# Designing a minibinder against a Phytoplasma NifU domain protein

The starting design is a 93-residue minibinder that lays its second and third helices against a largely helical patch of its target, the NIF system FeS cluster assembly NifU N-terminal domain-containing protein from Phytoplasma.

Target sequence: MPERNKMFDAKKHEIIMKHYHNPQNQTDVRLPGYIPFEKQTSYCGDKVIIQLKCDNNKIIDIKYEANICSICVASASVMSVYLQHLTKTQTLNKINHFMAMVQNQTYDSTLLNSDLKSFDIVYQLPGKINCVLLPWQTLQEFLLG

Starting design: NLKERQKKRLREMIAELIKLMLELAELAAQGDPGLEKQIEAKAEEITASFLEVIGSPAIPPEEAQKLLEKVDNFFDGIEAGVPYETIRAGVLN

On binder helix 2, T47 touches target L125, F50 and L51 meet target H13, and E52 forms a salt bridge with target K128. The backbones of binder I54 and G55 hydrogen-bond to target H21 and Y20, respectively. On helix 3, L68 sits among target F8, A10, E14 and M17, while binder V71, D72, F75 and E79 cover the target loop carrying M7 and F8.

All structures and effects on binding described here come from a prediction model, and none from an experiment. Each variant makes one change to the incumbent, the best design so far.

## 1. S56→N

Binder S56 lies in a loop and only grazes target Y20. With asparagine there, predicted affinity is about the same, and the starting design remains the incumbent. N56 finds no lasting partner, and the backbone hydrogen bond of binder G55 moves from target Y20 to S70, apparently an even trade.

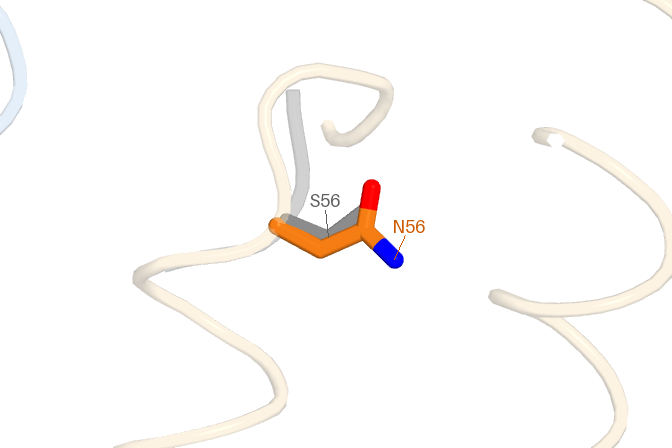
S56→N, with the old side chain gray and the new one orange; target residues, blue in close-ups, are too distant to appear here. These views use one predicted model apiece and draw its polar contacts as dashes; some don't hold up in repeat predictions, and the text doesn't count them.

## 2. E44→D

On binder helix 2, E44 brushes target Q124 and L125. Shortening it to aspartate increases predicted affinity, and this variant becomes the incumbent. D44 touches the same residues just as lightly, but neighbouring binder A43 now rests against target M7. The benefit may be indirect, since the aspartate's own contacts do not explain it.

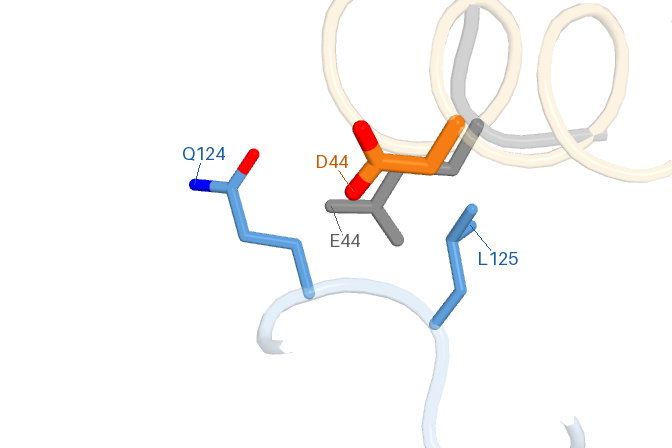
E44→D beside target Q124 and L125.

## 3. T47→N

Binder T47, a turn further along helix 2, leans on target L125. Predicted affinity increases with asparagine, so the incumbent now carries both D44 and N47. The new side chain keeps the L125 contact and hydrogen-bonds to target H13 and the backbone of target M7, while binder E79 gives up its bond to that backbone. An amide can both donate and accept hydrogen bonds, and it probably reaches polar groups that the shorter threonine cannot.

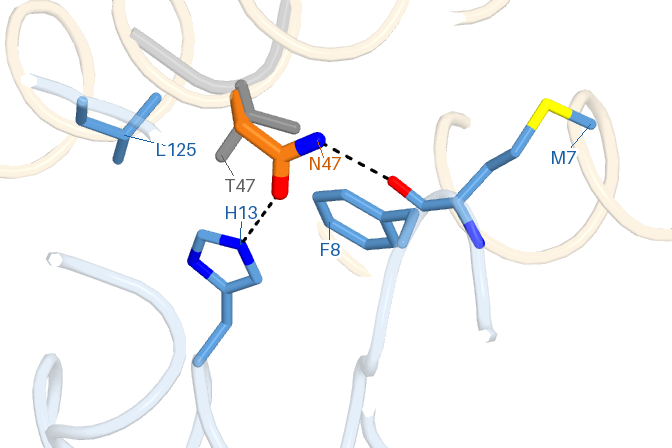
T47→N among target M7, F8, H13 and L125.

## 4. G81→K

Binder G81 is a loop residue with no regular partner on the target. Lysine leaves predicted affinity essentially unchanged and is not kept. K81 also stays clear of the target, which likely explains why the added charge matters little.

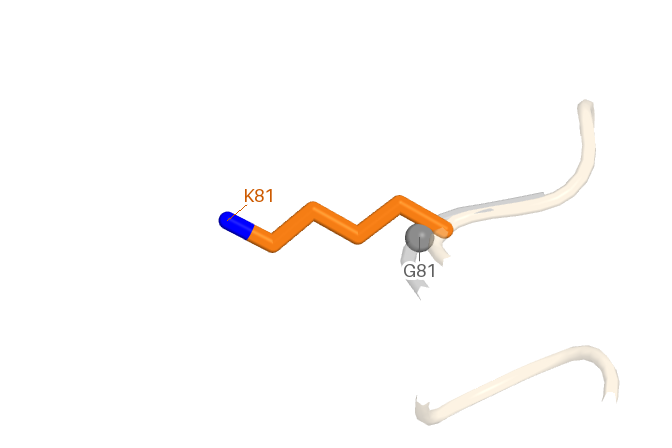
G81→K, with no target residue near enough to show.

## 5. L51→F

In the incumbent, L51 on helix 2 lies against target H13 and I71. Predicted affinity holds level with phenylalanine, and leucine stays. The ring additionally reaches target I16, I121 and L125, but binder N47 loses its contact with L125. The wider hydrophobic coverage may be offset by this rearrangement.

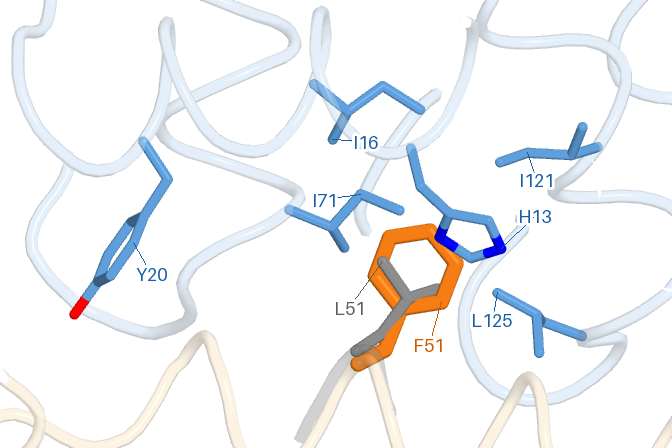
L51→F with target H13, I16, Y20, I71, I121 and L125.

## 6. L68→V

Binder L68 projects from helix 3 toward target F8, A10, E14 and M17. Valine decreases predicted affinity and is dropped. V68 no longer reaches F8, and binder L51 parts from target I71, although binder Q65 picks up target E14. The shorter side chain probably fills this site less completely, and valine is also less suited to helices.

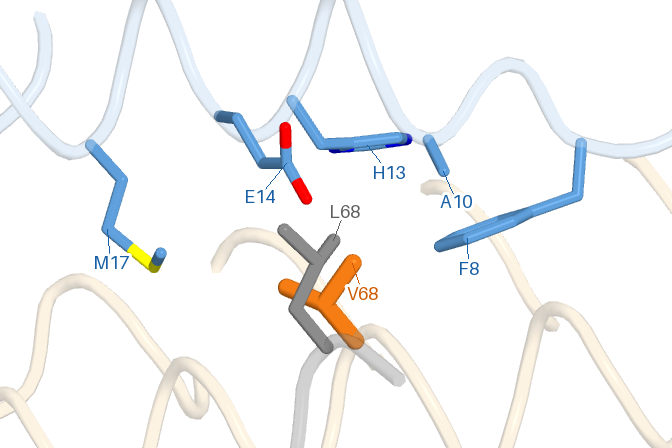
L68→V facing target F8, A10, H13, E14 and M17.

## 7. P61→N

Binder P61, early in helix 3, rests against target H21. The asparagine variant has about the same predicted affinity, so the incumbent stands. N61 maintains the contact and adds a hydrogen bond to H21. That bond may do little more than replace those both groups could make with water.

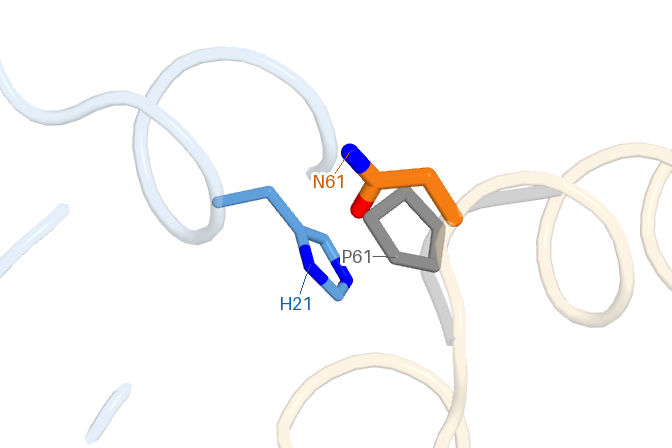
P61→N next to target H21.

## 8. L51→M

Flexible methionine replaces binder L51, which contacts target H13 and I71. There is no appreciable shift in predicted affinity, and the change is not carried forward. M51 keeps I71 and exchanges H13 for target I16. Binder D44 closes on target Q124, while binder N47 leaves target L125. Position 51 seems to accept hydrophobic side chains of several shapes.

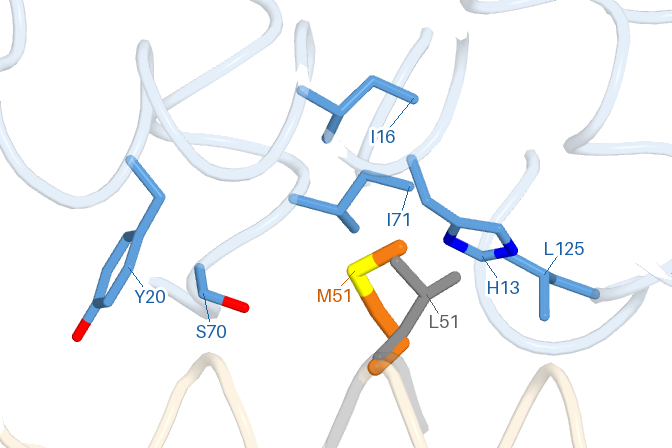
L51→M with target H13, I16, Y20, S70, I71 and L125.

## 9. F50→L

The ring of binder F50, on helix 2, meets target F8 and H13. Predicted affinity decreases when leucine takes its place, so F50 is retained. L50 touches the same partners, but the surroundings shift: binder N47 and L51 lose target L125 and I71, respectively, while binder A48 gains L125 and binder L68 gains H13. A broad, flat ring probably fits these aromatic partners better.

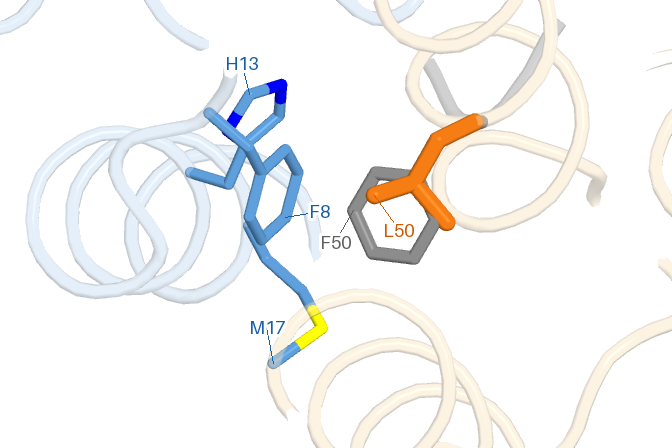
F50→L against target F8, H13 and M17.

## 10. G55→M

At the end of binder helix 2, G55 makes only glancing contact with target Y20 and S70. Introducing methionine decreases predicted affinity, and glycine stays. M55 takes over target I71 from binder L51. Binder L51 and E52 now touch target L125, and the salt bridge from E52 to target K128 breaks. The added bulk appears to push its neighbours out of useful arrangements.

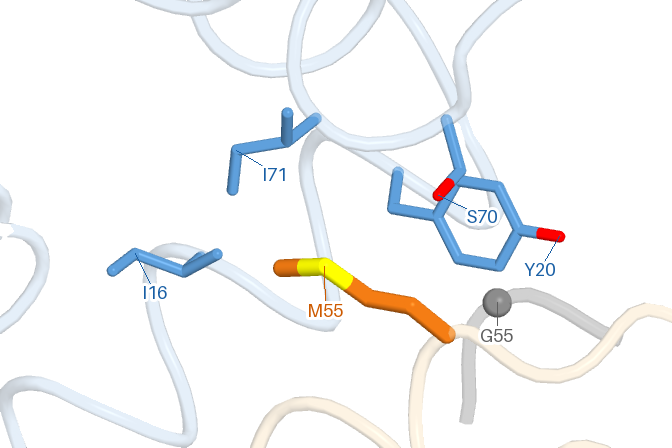
G55→M near target I16, Y20, S70 and I71.

## 11. D72→N

Binder D72 on helix 3 touches target A10 in the incumbent. Swapping the acid for its amide leaves predicted affinity about where it was, and D72 remains. N72 contacts target F8 as well as A10. The negative charge here seems dispensable.

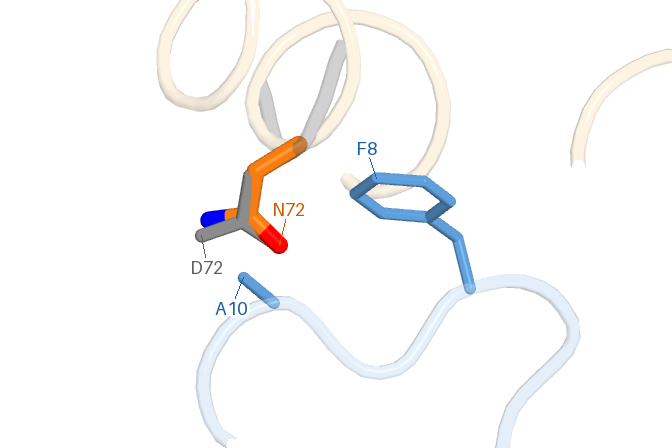
D72→N beside target F8 and A10.

## 12. L68→Y

Tyrosine replaces binder L68 amid target F8, A10, E14 and M17. Predicted affinity decreases sharply, and the incumbent is kept. Y68 hydrogen-bonds to the backbone of A10 but loses E14. Elsewhere, binder L51 shifts from target I71 to I121 and L125, and binder I54 loses its backbone hydrogen bond to target H21. Accommodating the long, rigid side chain probably disturbs more than the new bond repays.

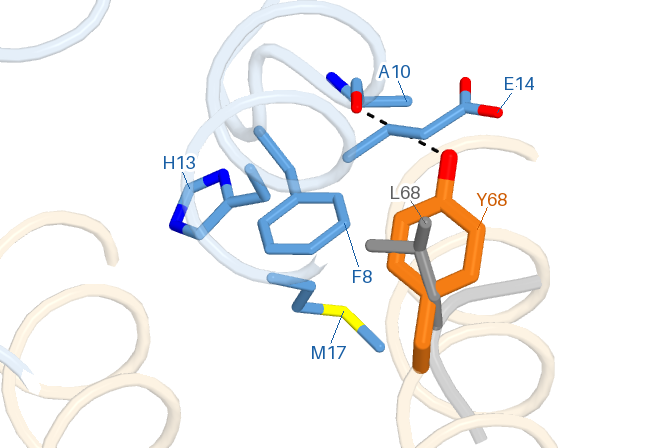
L68→Y among target F8, A10, H13, E14 and M17.

## 13. E79→K

Binder E79, late in helix 3, lies against target M7. Reversing its charge has little effect on predicted affinity, and the change is not adopted. K79 has no persistent target contact, while binder L51 gains one with target K128. With N47 in place, the glutamate's contact with M7 appears to contribute little.

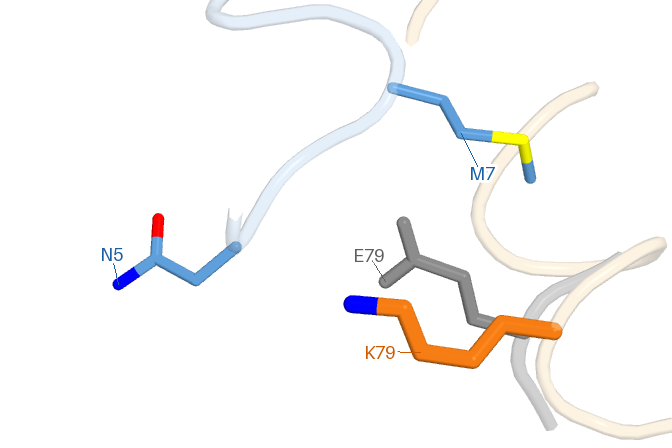
E79→K near target N5 and M7.

## 14. L68→F

This variant puts phenylalanine where binder L68 meets target F8, A10, E14 and M17. The result is a decrease in predicted affinity, so leucine stays. F68 keeps all those partners, and binder I78 and E79 gain interactions with target M7. However, binder N47, L51 and D72 lose their respective contacts with target L125, I71 and A10. Even without a hydroxyl, the ring seems to alter how the helices sit.

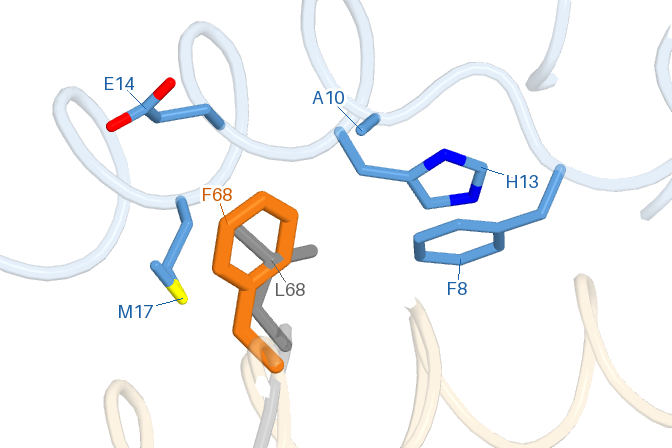
L68→F facing target F8, A10, H13, E14 and M17.

## 15. A64→W

The methyl group of binder A64, on helix 3, touches target M17. With tryptophan, predicted affinity decreases, and the variant is set aside. W64 spreads over target E14, M17, K18 and H21, while binder P61 loses H21. Despite its wider reach, the large ring may crowd a spot where the helices approach closely.

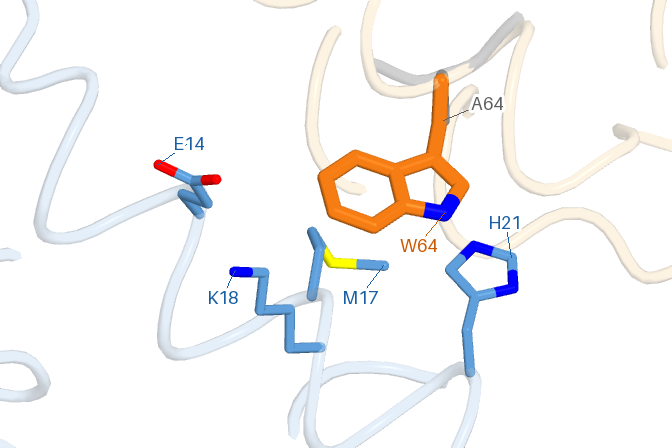
A64→W with target E14, M17, K18 and H21.

## 16. A64→Y

Binder A64, next to target M17, becomes tyrosine. Predicted affinity decreases here too, leaving the incumbent in place. Y64 contacts target M17 and H21, and binder P61 again parts from H21. The shared pattern suggests too little room for an aromatic side chain.

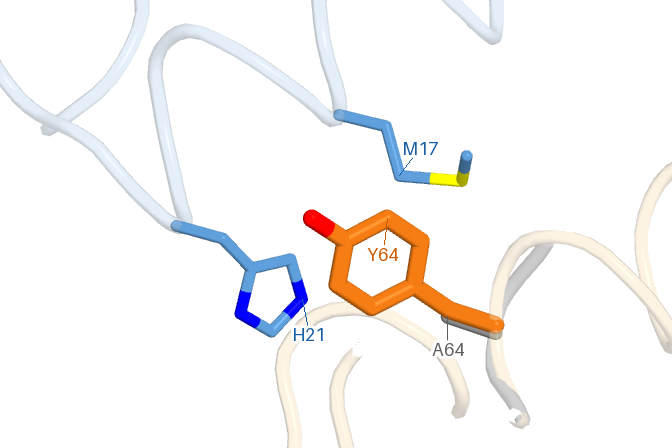
A64→Y beside target M17 and H21.

## 17. L68→A

Alanine replaces binder L68, whose partners are target F8, A10, E14 and M17. A large decrease in predicted affinity follows, and the change is discarded. A68 retains only a faint contact with F8, and binder L51 loses target I71. Binder D44 and N47 settle against target Q124 and H13, respectively, but this probably cannot make up for the hydrophobic surface left uncovered.

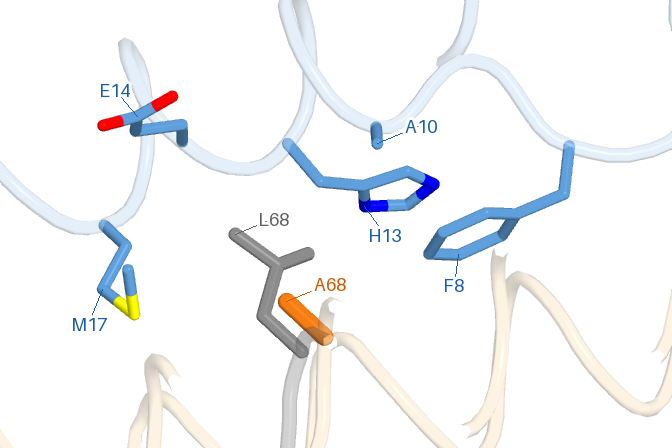
L68→A with target F8, A10, H13, E14 and M17.

## 18. L68→H

Histidine brings a polar ring to the site where binder L68 touches target F8, A10, E14 and M17. It decreases predicted affinity and is not kept. H68 hydrogen-bonds to the backbone of A10 and loses E14. Binder D44 gains a salt bridge with target R4, while binder P61 loses target H21. The new polar interactions apparently do not replace leucine's fit against this mostly nonpolar patch.

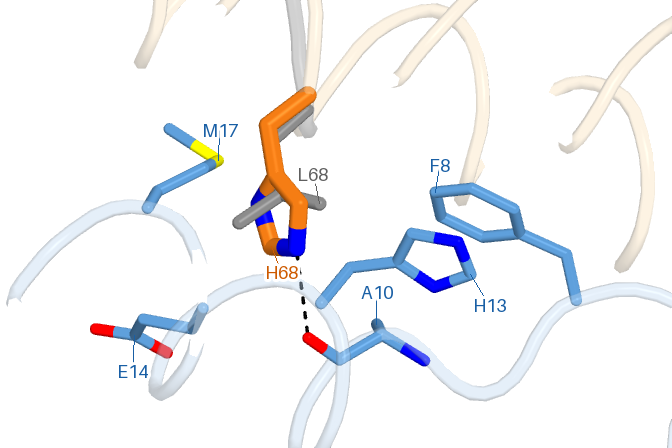
L68→H among target F8, A10, H13, E14 and M17.

## 19. A43→L

Binder A43 on helix 2 rests against target M7. Enlarging it to leucine decreases predicted affinity, so alanine is retained. L43 still touches M7, and binder I78 joins it there. These contacts offer no clear explanation for the decrease.

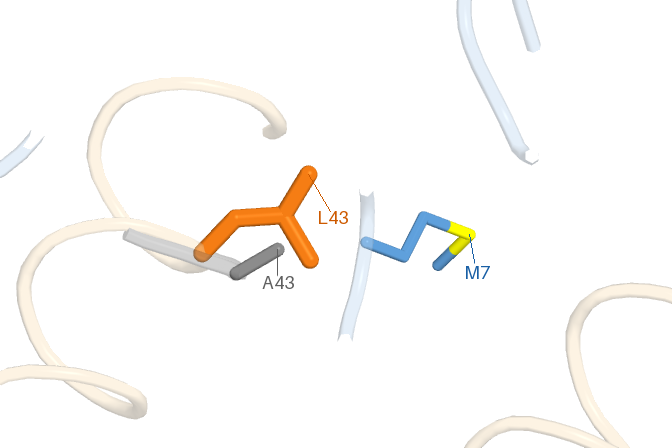
A43→L next to target M7.

## The final design

The best design overall is variant 3, which combines E44→D and T47→N. Its predicted affinity is higher than that of the starting design, and its interface is modelled with confidence.

Final sequence: NLKERQKKRLREMIAELIKLMLELAELAAQGDPGLEKQIEAKADEINASFLEVIGSPAIPPEEAQKLLEKVDNFFDGIEAGVPYETIRAGVLN

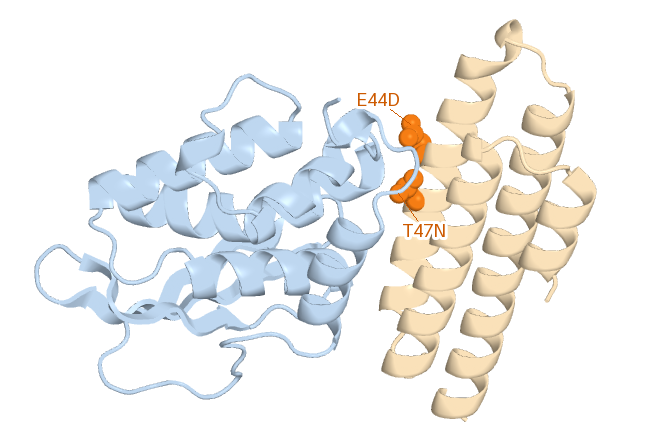
The final complex, with the target pale blue, the binder pale orange and the changed side chains D44 and N47 as orange spheres.

## What this target wants from a binder

The predictions favor a closely fitted hydrophobic surface over target M7, F8, A10, H13 and M17. Binder position 68 does best with leucine, as the smaller and the ring-bearing replacements tried all decrease predicted affinity, alanine and tyrosine most severely. Phenylalanine is preferred to leucine at position 50. Binder I54, V71 and F75 complete this surface, and binder E52 pairs with target K128, though no variant tests these directly.

On helix 2, the predictions favor asparagine at 47, bridging target H13 and the M7 backbone, and aspartate over glutamate at 44. Binder position 51 accepts leucine, methionine or phenylalanine, and the changes tried at 56, 61, 72, 79 and 81 make little predicted difference.

The models argue against the bulky replacements tried at binder A43, G55 and A64, where the small residues fare better. Extra contacts or a new hydrogen bond do not by themselves increase predicted affinity, so each addition should be weighed against what it displaces elsewhere in the interface.